Designing a nanobody against ribose-5-phosphate isomerase B

The target is a bacterial ribose-5-phosphate isomerase B, and the binder is a 126-residue nanobody. All structures and outcomes here are computed, and none is measured in a laboratory.

Target sequence: MKIAVCSDELYPVNEFVVRELERLGHQVILFGAIKSRQNESWIQTAQIAAEAIHHGECDEGIFFCWTGTGICIVANKIPGIRAALCTDAQTAKGARIWNRANVLALSNRLVTQDLAKEILDSWFNTKVDEEDEQIIKEIEAIERKHY

Starting nanobody: DVQLVESGGGLVQAGGSLRLSCAASGFTISESDSYWGRQAPGKGREWVSGIDPDGETTAYASSVKGRFTISRDNAKNTLYLQMNNLKPEDTALYYCVKLEIIELPRYDAGLVISYWGQGTQVTVSS

Here is the predicted structure of the unmutated complex.
């Protein structure tokens, strides 16, 4: 898959996640501070990366900020984005199975490299029934209603 | 263009030492992010150690910290891994990796490209 990865500030866990995605055979596209190596606006970073997913240039995303909450909020303003803030592997599994999340939001403050590995393994190894798209259609209907 | 050639592997008894080399061509090793990885038989790939372009920041997997030392010779364009106090669990194919970022101007984004060496086998006997 083509995975958008972004953060507003560069942290070692960001680079760990990039290496893990490459190891898993994903194509990685870097945004924000991970690409520029300078602190960036968390709002603009999340917006630009989420738009690349919306336009089909990336398939999914892994977005970081200090708490994970800010980039999660902004990502969810972009049509077709279902961002989920996850703090553990069980939450990541639930976000995939039940919520069909396509953007994983992570906290630079909380997520260690070991925890990131557990979360990523759960996120990418959880099988989602691609035939059941009703949840996605209901969410998209809400978006269109308020467009 | 970009090539990475590992050497220095072999058979060694537990407690022994080996020095691995990764000869780089087609790029300047001091201007890129490069790292050592390994893959044991039937297991997934593991990141082992990395050195940033300025040569001052090094990092190690917890399983090798204190036993392995990464270094670089810019004149020879070569990355090294000094492995001391080797254990049977260090048995693996060792390879070096170069990461490159390709500019994607539309989003001010960067595509990550990785280059891999063929690897050199390290076997540690009991």
């Amino acid at each position: 898959m083509k995975i958008a990865v972004c953060s507003d500030e560069l942290y070692p866990v960001n680079e760990f996640v990039v290496r893990e995605l490459e190891r898993l055979g994903h194509q990685v596209i870097l945004f924000g501070a991970i690409k520029s190596r300078q602190n960036e606006s968390w709002i603009q970073t999340a917006q630009i990366a989420a738009e690349a997913i919306h336009h089909g240039e990336c398939d999914e995303g892994i977005f970081f900020c200090w708490t994970g909450t800010g980039i999660c909020i902004v990502a969810n303003k972009i049509p077709g984005i279902r961002a989920a803030l996850c703090t553990d592997a069980q939450t990541a599994k639930g976000a995939r199975i039940w919520n069909r999340a396509n953007v994983l939001a992570l906290s630079n403050r909380l997520v260690t490299q070991d925890l990131a590995k557990e979360i990523l393994d759960s996120w990418f190894n959880t099988k989602v029934d691609e035939e059941d798209e009703q949840i996605i259609k209901e969410i998209e209907a809400i978006e269109r209603k308020h467009y | 263009d970009v090539q990475l050639v590992e050497s220095g592997g072999g058979l060694v008894q537990a407690g022994g030492s080996l020095r691995l080399s990764c000869a780089a061509s087609g790029f300047t090793i001091s201007e890129s992010d490069s790292y050592w990885g390994r893959q044991a038989p039937g297991k997934g790939r593991e990141w082992v150690s990395g050195i940033d372009p300025d040569g001052e920041t090094t990092a190690y997997a917890s399983s090798v910290k204190g036993r392995f030392t990464i270094s670089r010779d810019n004149a020879k364009n070569t990355l090294y891994l000094q492995m001391n106090n080797l254990k049977p669990e260090d048995t693996a194919l060792y390879y070096c990796v170069k990461l490159e970022i390709i500019e994607l101007p539309r989003y001010d984004a960067g595509l990550v490209i990785s280059y891999w060496g063929q690897g050199t086998q390290v076997t540690v006997s009991s």

Residues are numbered sequentially along each chain, without an antibody numbering scheme, and belong to the binder unless marked as the target's. In the starting design, CDR3 lies along the target's Q27–F31 strand, where G110 and V112 make backbone hydrogen bonds. Nearby, E103 and D108 form salt bridges with target K35, and R106 with target E57. Y35 in CDR1 and the framework residues R45 and W47 rest on the target helix carrying R19 and R23.

Each variant is built on and compared with the reference, the best design so far, which at first is the starting design.

Variant 1. In CDR3, L104 packs against target I29, and G110 bonds to the backbone of target L30. What do L104Y and G110Y do? Prediction: binding is much weaker, and the reference stays. No reliable pose emerges. A tyrosine may not fit where glycine lies against the strand, though either edit could be responsible.

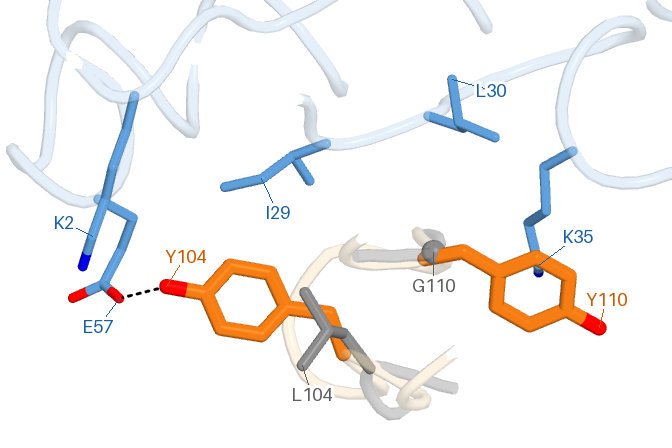
G110Y and L104Y near target I29, L30 and K35, with old side chains gray, new ones orange and target residues blue. Here and below, any dashes link polar atoms that lie close in one sampled model; the text counts only contacts that most of the models share.

Variant 2. G50 in CDR2 has no steady contact, while Y107 in CDR3 touches target F31, I48, E51, A52 and E57 and hydrogen-bonds to target H55. How do G50S and Y107L fare? Prediction: binding is stronger, and this becomes the reference. L107 keeps only target E57, but the pose shifts: S50 hydrogen-bonds to target R19, D33 forms a salt bridge with it, and Y35 bonds to target E22. A better grip on the helix may outweigh the lost packing and D33's approach to the like-charged target E15.

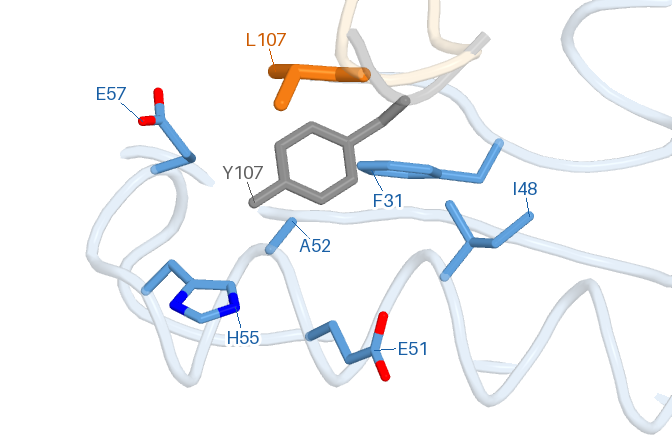
Y107L with target F31, I48, H55 and E57.

Variant 3. G110 and V112 bond to the target strand's backbone, and V112 also packs against target V18, V28 and L30. What follows from G110M and V112G? Prediction: the pair is expected to hurt badly and is dropped. The complex has no dependable pose. Added bulk at 110 and lost hydrophobic packing at 112 could each unsettle the strand pairing.

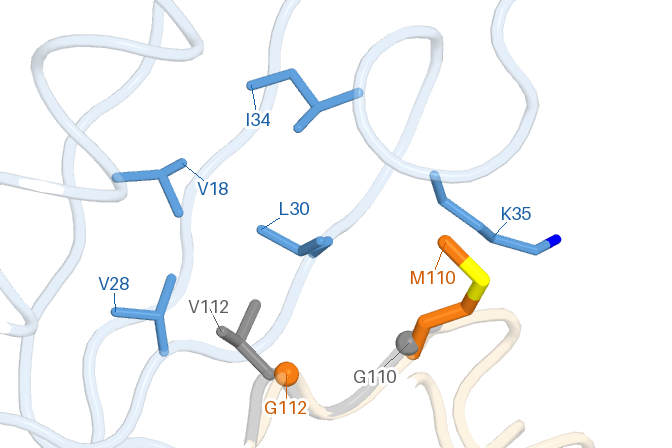
G110M and V112G with target V18, V28 and L30.

Variant 4. S50 hydrogen-bonds to target R19, and D108 in CDR3 pairs with target K35. What about S50G with D108G? Prediction: binding is weaker, so neither is kept. G50 loses its contact, G108 only grazes the target, and D33 loses target R19, though W47 now packs there. Removing polar partners from positively charged target residues is the likely cost.

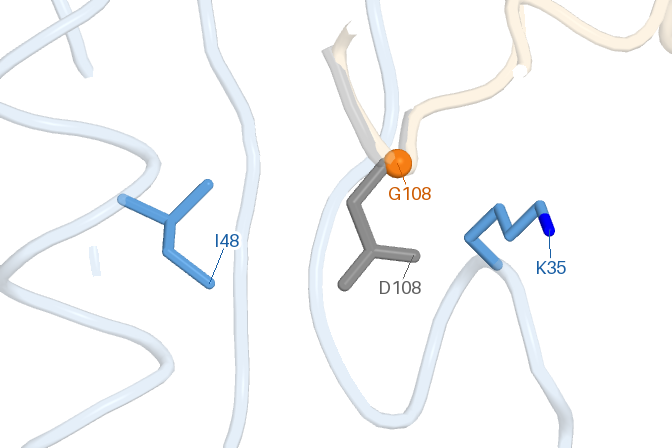
D108G with target K35 and I48.

Variant 5. L107 rests on target E57, and D108 pairs with target K35. How does L107Y combine with D108G? Prediction: the edits are expected to hurt, and the reference stands. Y107 regains broad packing and hydrogen-bonds to target H55 and E57, while G108 hardly reaches target K35. The added contacts may not repay the lost salt bridge.

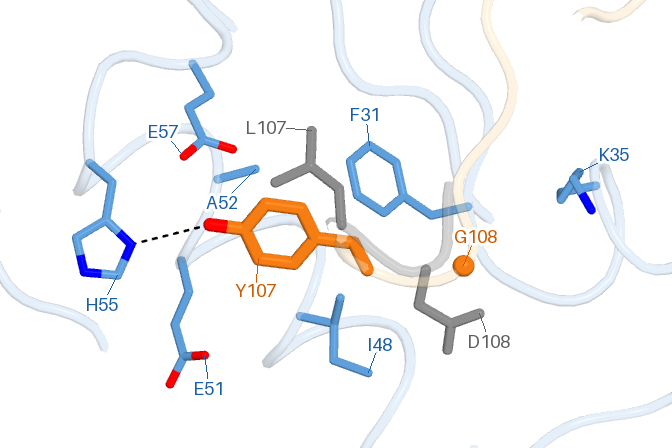
L107Y and D108G with target F31, K35, H55 and E57.

Variant 6. L99 in CDR3 packs against target R19 and E22, and L107 against target E57. What happens with L99F and L107Y? Prediction: binding is weaker, and both are set aside. F99 keeps the same partners and Y107 spreads out again, but D33 loses target R19 and Y35 its bond to target E22. Tyrosine's wider footprint again brings no net gain, although its effect is not isolated.

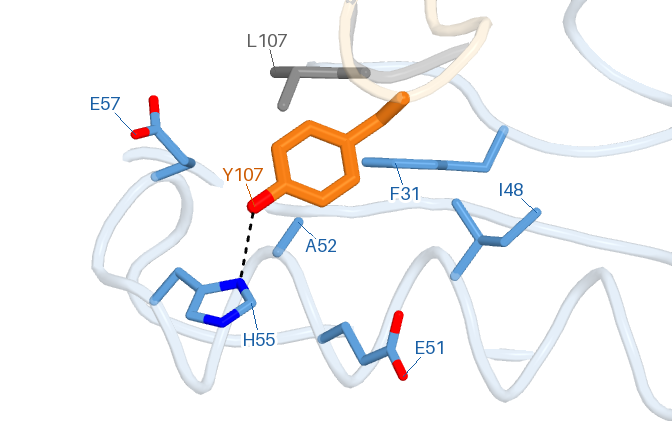
L107Y with target F31, I48, H55 and E57.

Variant 7. G110 bonds to the backbone of target L30, and S114 in CDR3 hydrogen-bonds to target E22. What is the effect of G110K and S114N? Prediction: binding is far weaker, leaving the reference in place. No trustworthy pose is found. Lysine may crowd the strand and repel target K35, though N114 could contribute.

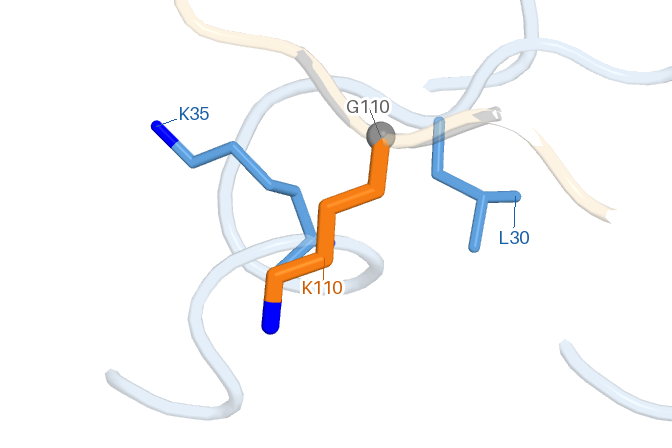
G110K with target L30 and K35.

Variant 8. L99 lies against target R19 and E22, and A109 in CDR3 against target F31. How do L99K and A109Q fare? Prediction: they are expected to hurt greatly and are discarded. The pose is uncertain. Lysine could repel target R19, and glutamine may be too large for alanine's place.

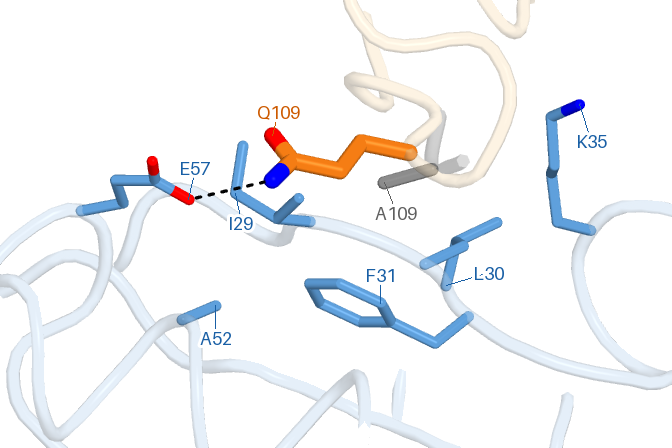
A109Q with target L30, F31 and K35.

Variant 9. Y35 and L99 contact target R19 and E22, L107 touches target E57, and G110 bonds to target L30. What comes of Y35F, L99G, L107A and G110S? Prediction: binding is much weaker, and nothing carries forward. With no settled pose, the cause is unclear, but the edits trim packing side chains while again replacing the strand's glycine.

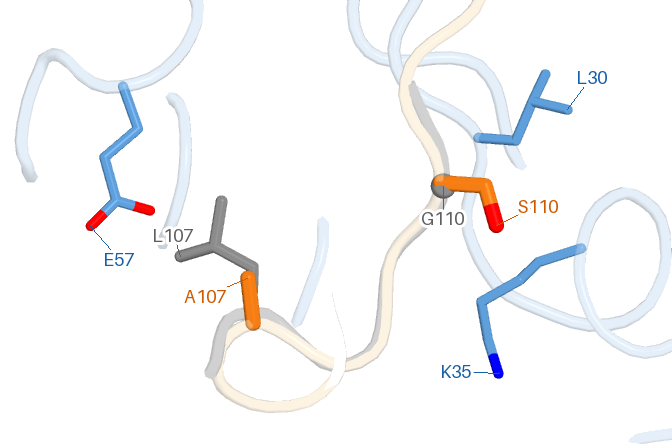
G110S and L107A with target L30, K35 and E57.

Variant 10. D52 in CDR2 forms a salt bridge with target R19, while A109, L111 and S114 meet target F31, Q27 and E22 respectively. What do D52T, A109Y, L111Y and S114E do? Prediction: the set is expected to hurt severely, so the reference holds. No convincing pose results. Possible causes include the removed charge, bulky rings along the strand, and a glutamate facing target E22.

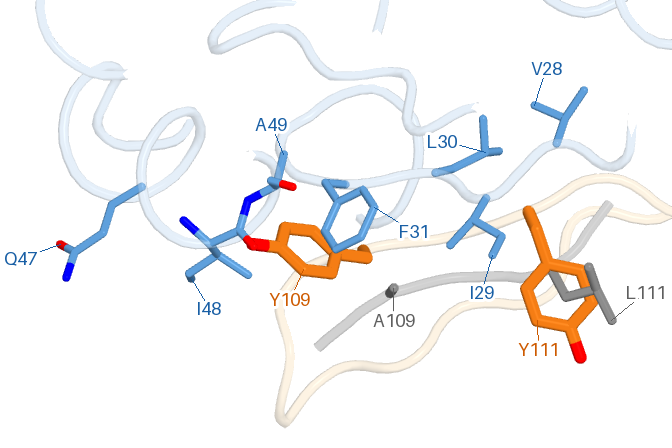
A109Y and L111Y, laid onto the reference's pose, with target V28, I29, L30 and F31.

Variant 11. D33 in CDR1 pairs with target R19 near target E15, L99 and S114 touch target E22, and L104 brushes target I29. What about D33F, L99V, L104Y and S114A? Prediction: binding is far weaker, and the set is rejected. The binder has no reliable placement. Losing polar groups that engage the helix may matter, but the edits cannot be separated.

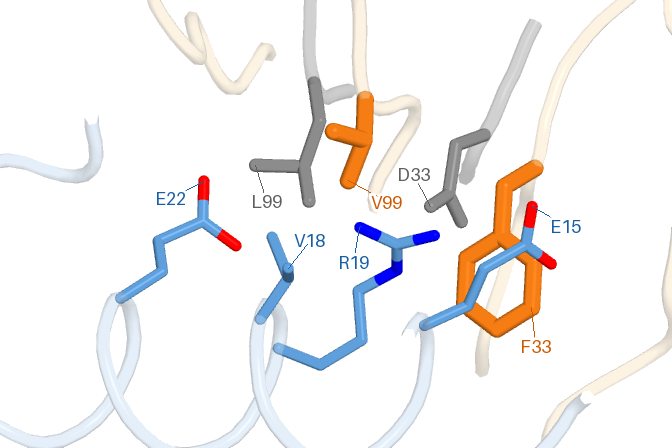
D33F and L99V with target E15, R19 and E22.

Variant 12. L99 and S114 meet the target helix, D108 pairs with target K35, and V112 packs between helix and strand. How do L99W, D108L, V112I and S114Q fare? Prediction: they are expected to hurt a great deal and are not kept. W99 and Q114 bond to target E22, I112 keeps the strand pairing, and L108 packs on target I48. However, the D108 salt bridge is gone, as are the bonds from Y35 and R45 to the helix. Larger side chains may displace the binder, though the contacts do not fully explain so large a drop.

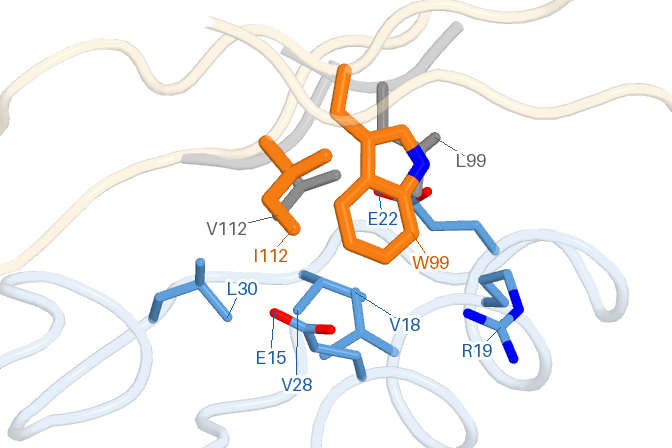
V112I and L99W with target V18, R19, E22 and V28.

Variant 13. S34 in CDR1 and E100 in CDR3 have no steady contacts, while Y35 and L99 both meet target R19 and E22. What follows from S34M, Y35F, L99F and E100Q? Prediction: binding is stronger, and all four enter the reference. M34 and Q100 stay out of contact, both phenylalanines pack on target R19, and W47 gains packing on target R19 and R23 and a bond to the former's backbone. Aromatic packing may compensate for lost polar bonds from D33, Y35 and S50. L99F also appeared in variant 6, so it cannot take the credit alone.

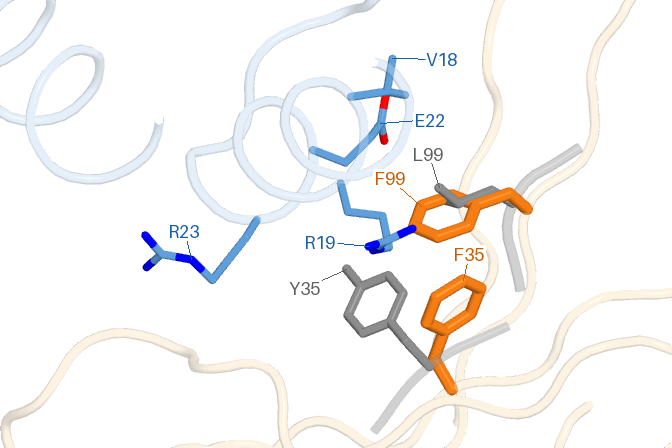
L99F and Y35F with target V18, R19, E22 and R23.

Variant 14. L104 barely reaches target I29, and R106 in CDR3 forms a salt bridge with target E57. What is the effect of L104F and R106Y? Prediction: binding is weaker, and the reference is unchanged. F104 packs on target I29, but Y106 has no steady partner and E103 loses target K35. The extra packing probably cannot replace the charge pairing.

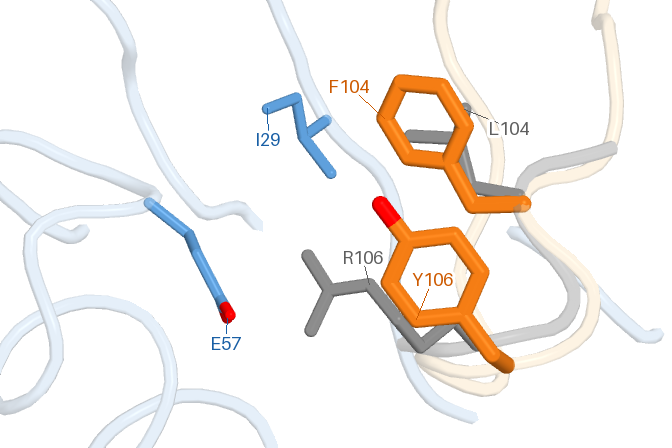
L104F and R106Y with target I29 and E57.

Variant 15. F99 packs on target R19 and E22, E103 pairs with target K35, L104 skims target I29, and L107 touches target E57. What do F99L, E103Y, L104P and L107H do? Prediction: they are expected to hurt badly, and none is retained. No dependable pose remains. Leucine served at 99 earlier, so the lost charge or a proline-distorted loop seems a likelier cause.

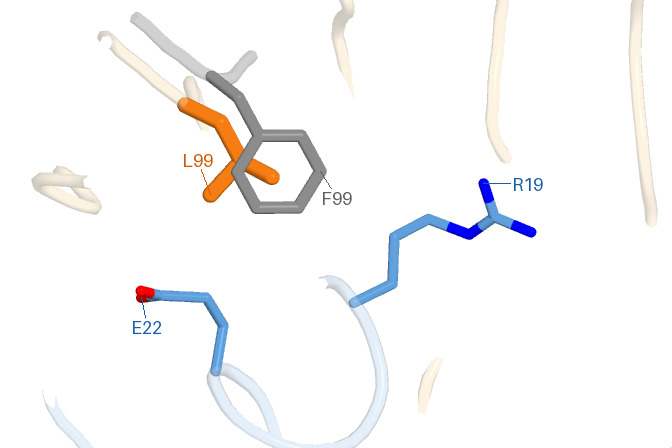
F99L with target R19 and E22.

Variant 16. L107 packs on target E57, and G110 bonds to target L30. How do L107V and G110T fare? Prediction: binding is much weaker, so the reference stays. T110 keeps the backbone bond and touches target K35, V107 makes only glancing contact, I101 leaves target L30, and E103 loses target K35. A side chain at 110 may push neighbouring loop residues off their partners.

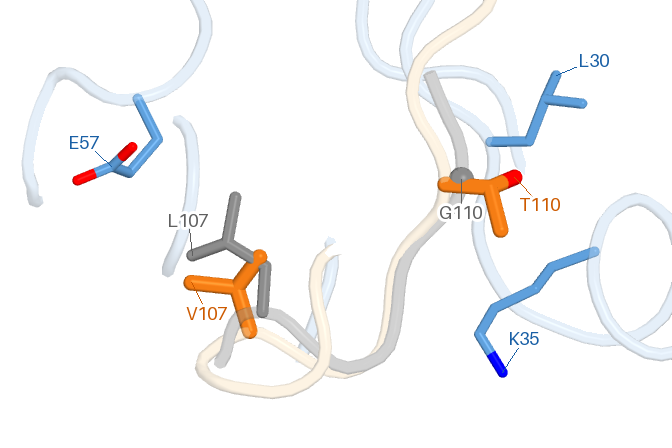
G110T and L107V with target L30, K35 and E57.

Variant 17. F35 packs on target R19, while T57 in CDR2 has no steady contact. What comes of F35G and T57K? Prediction: the pair is expected to help and becomes the reference. Neither new residue holds a steady contact. W47 gives up target R23 and its backbone bond to target R19 but gains target E15 and F16, R45 loses its bond to target R23, and D33 pairs with target R37. Removing the ring may let the helix settle differently, although K57's share is unknown.

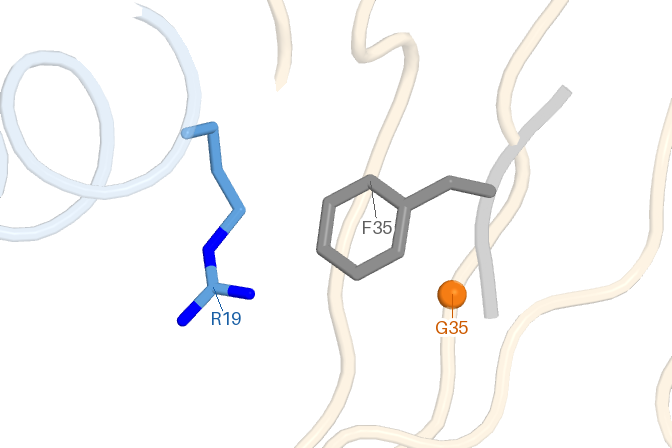
F35G with target R19.

Variant 17 is the best design overall, with a confidently modelled interface and far stronger predicted binding than the start. It carries S34M, Y35G, G50S, T57K, L99F, E100Q and Y107L.

Final nanobody: DVQLVESGGGLVQAGGSLRLSCAASGFTISESDMGWGRQAPGKGREWVSSIDPDGEKTAYASSVKGRFTISRDNAKNTLYLQMNNLKPEDTALYYCVKFQIIELPRLDAGLVISYWGQGTQVTVSS

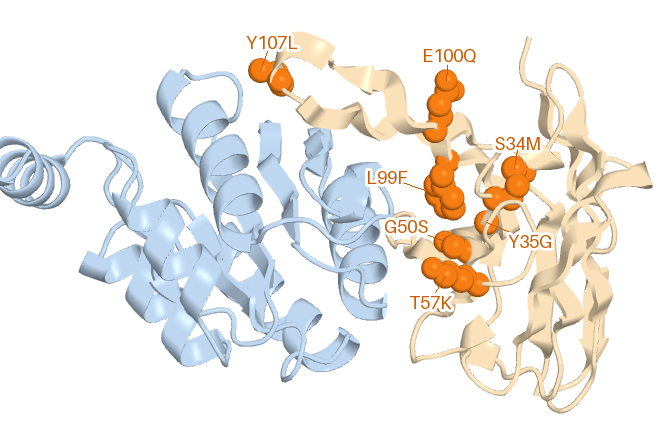
The whole final complex, with the target pale blue, the binder pale orange and side chains that differ from the start as orange spheres.

The predictions favor a CDR3 paired with the target's Q27–F31 strand, with glycine at 110, small A109 against target F31, and hydrophobic I101, L111 and V112 alongside. Around it they favor complementary charges: E103 and D108 near target K35, R106 at target E57, and D33 at target R37. Leucine suffices at 107. On the target helix, they favor aromatic W47 and F99 against R19 and small hydroxyls, S50 and S114, facing E15 and E22. Framework Y60 and S62 add hydrogen bonds around target Q113 and D114.

Because edits always came in groups, these preferences are inferences. The predictions argue against any side chain tried at 110, bulk at 109, and trading CDR3's salt bridges for more packing.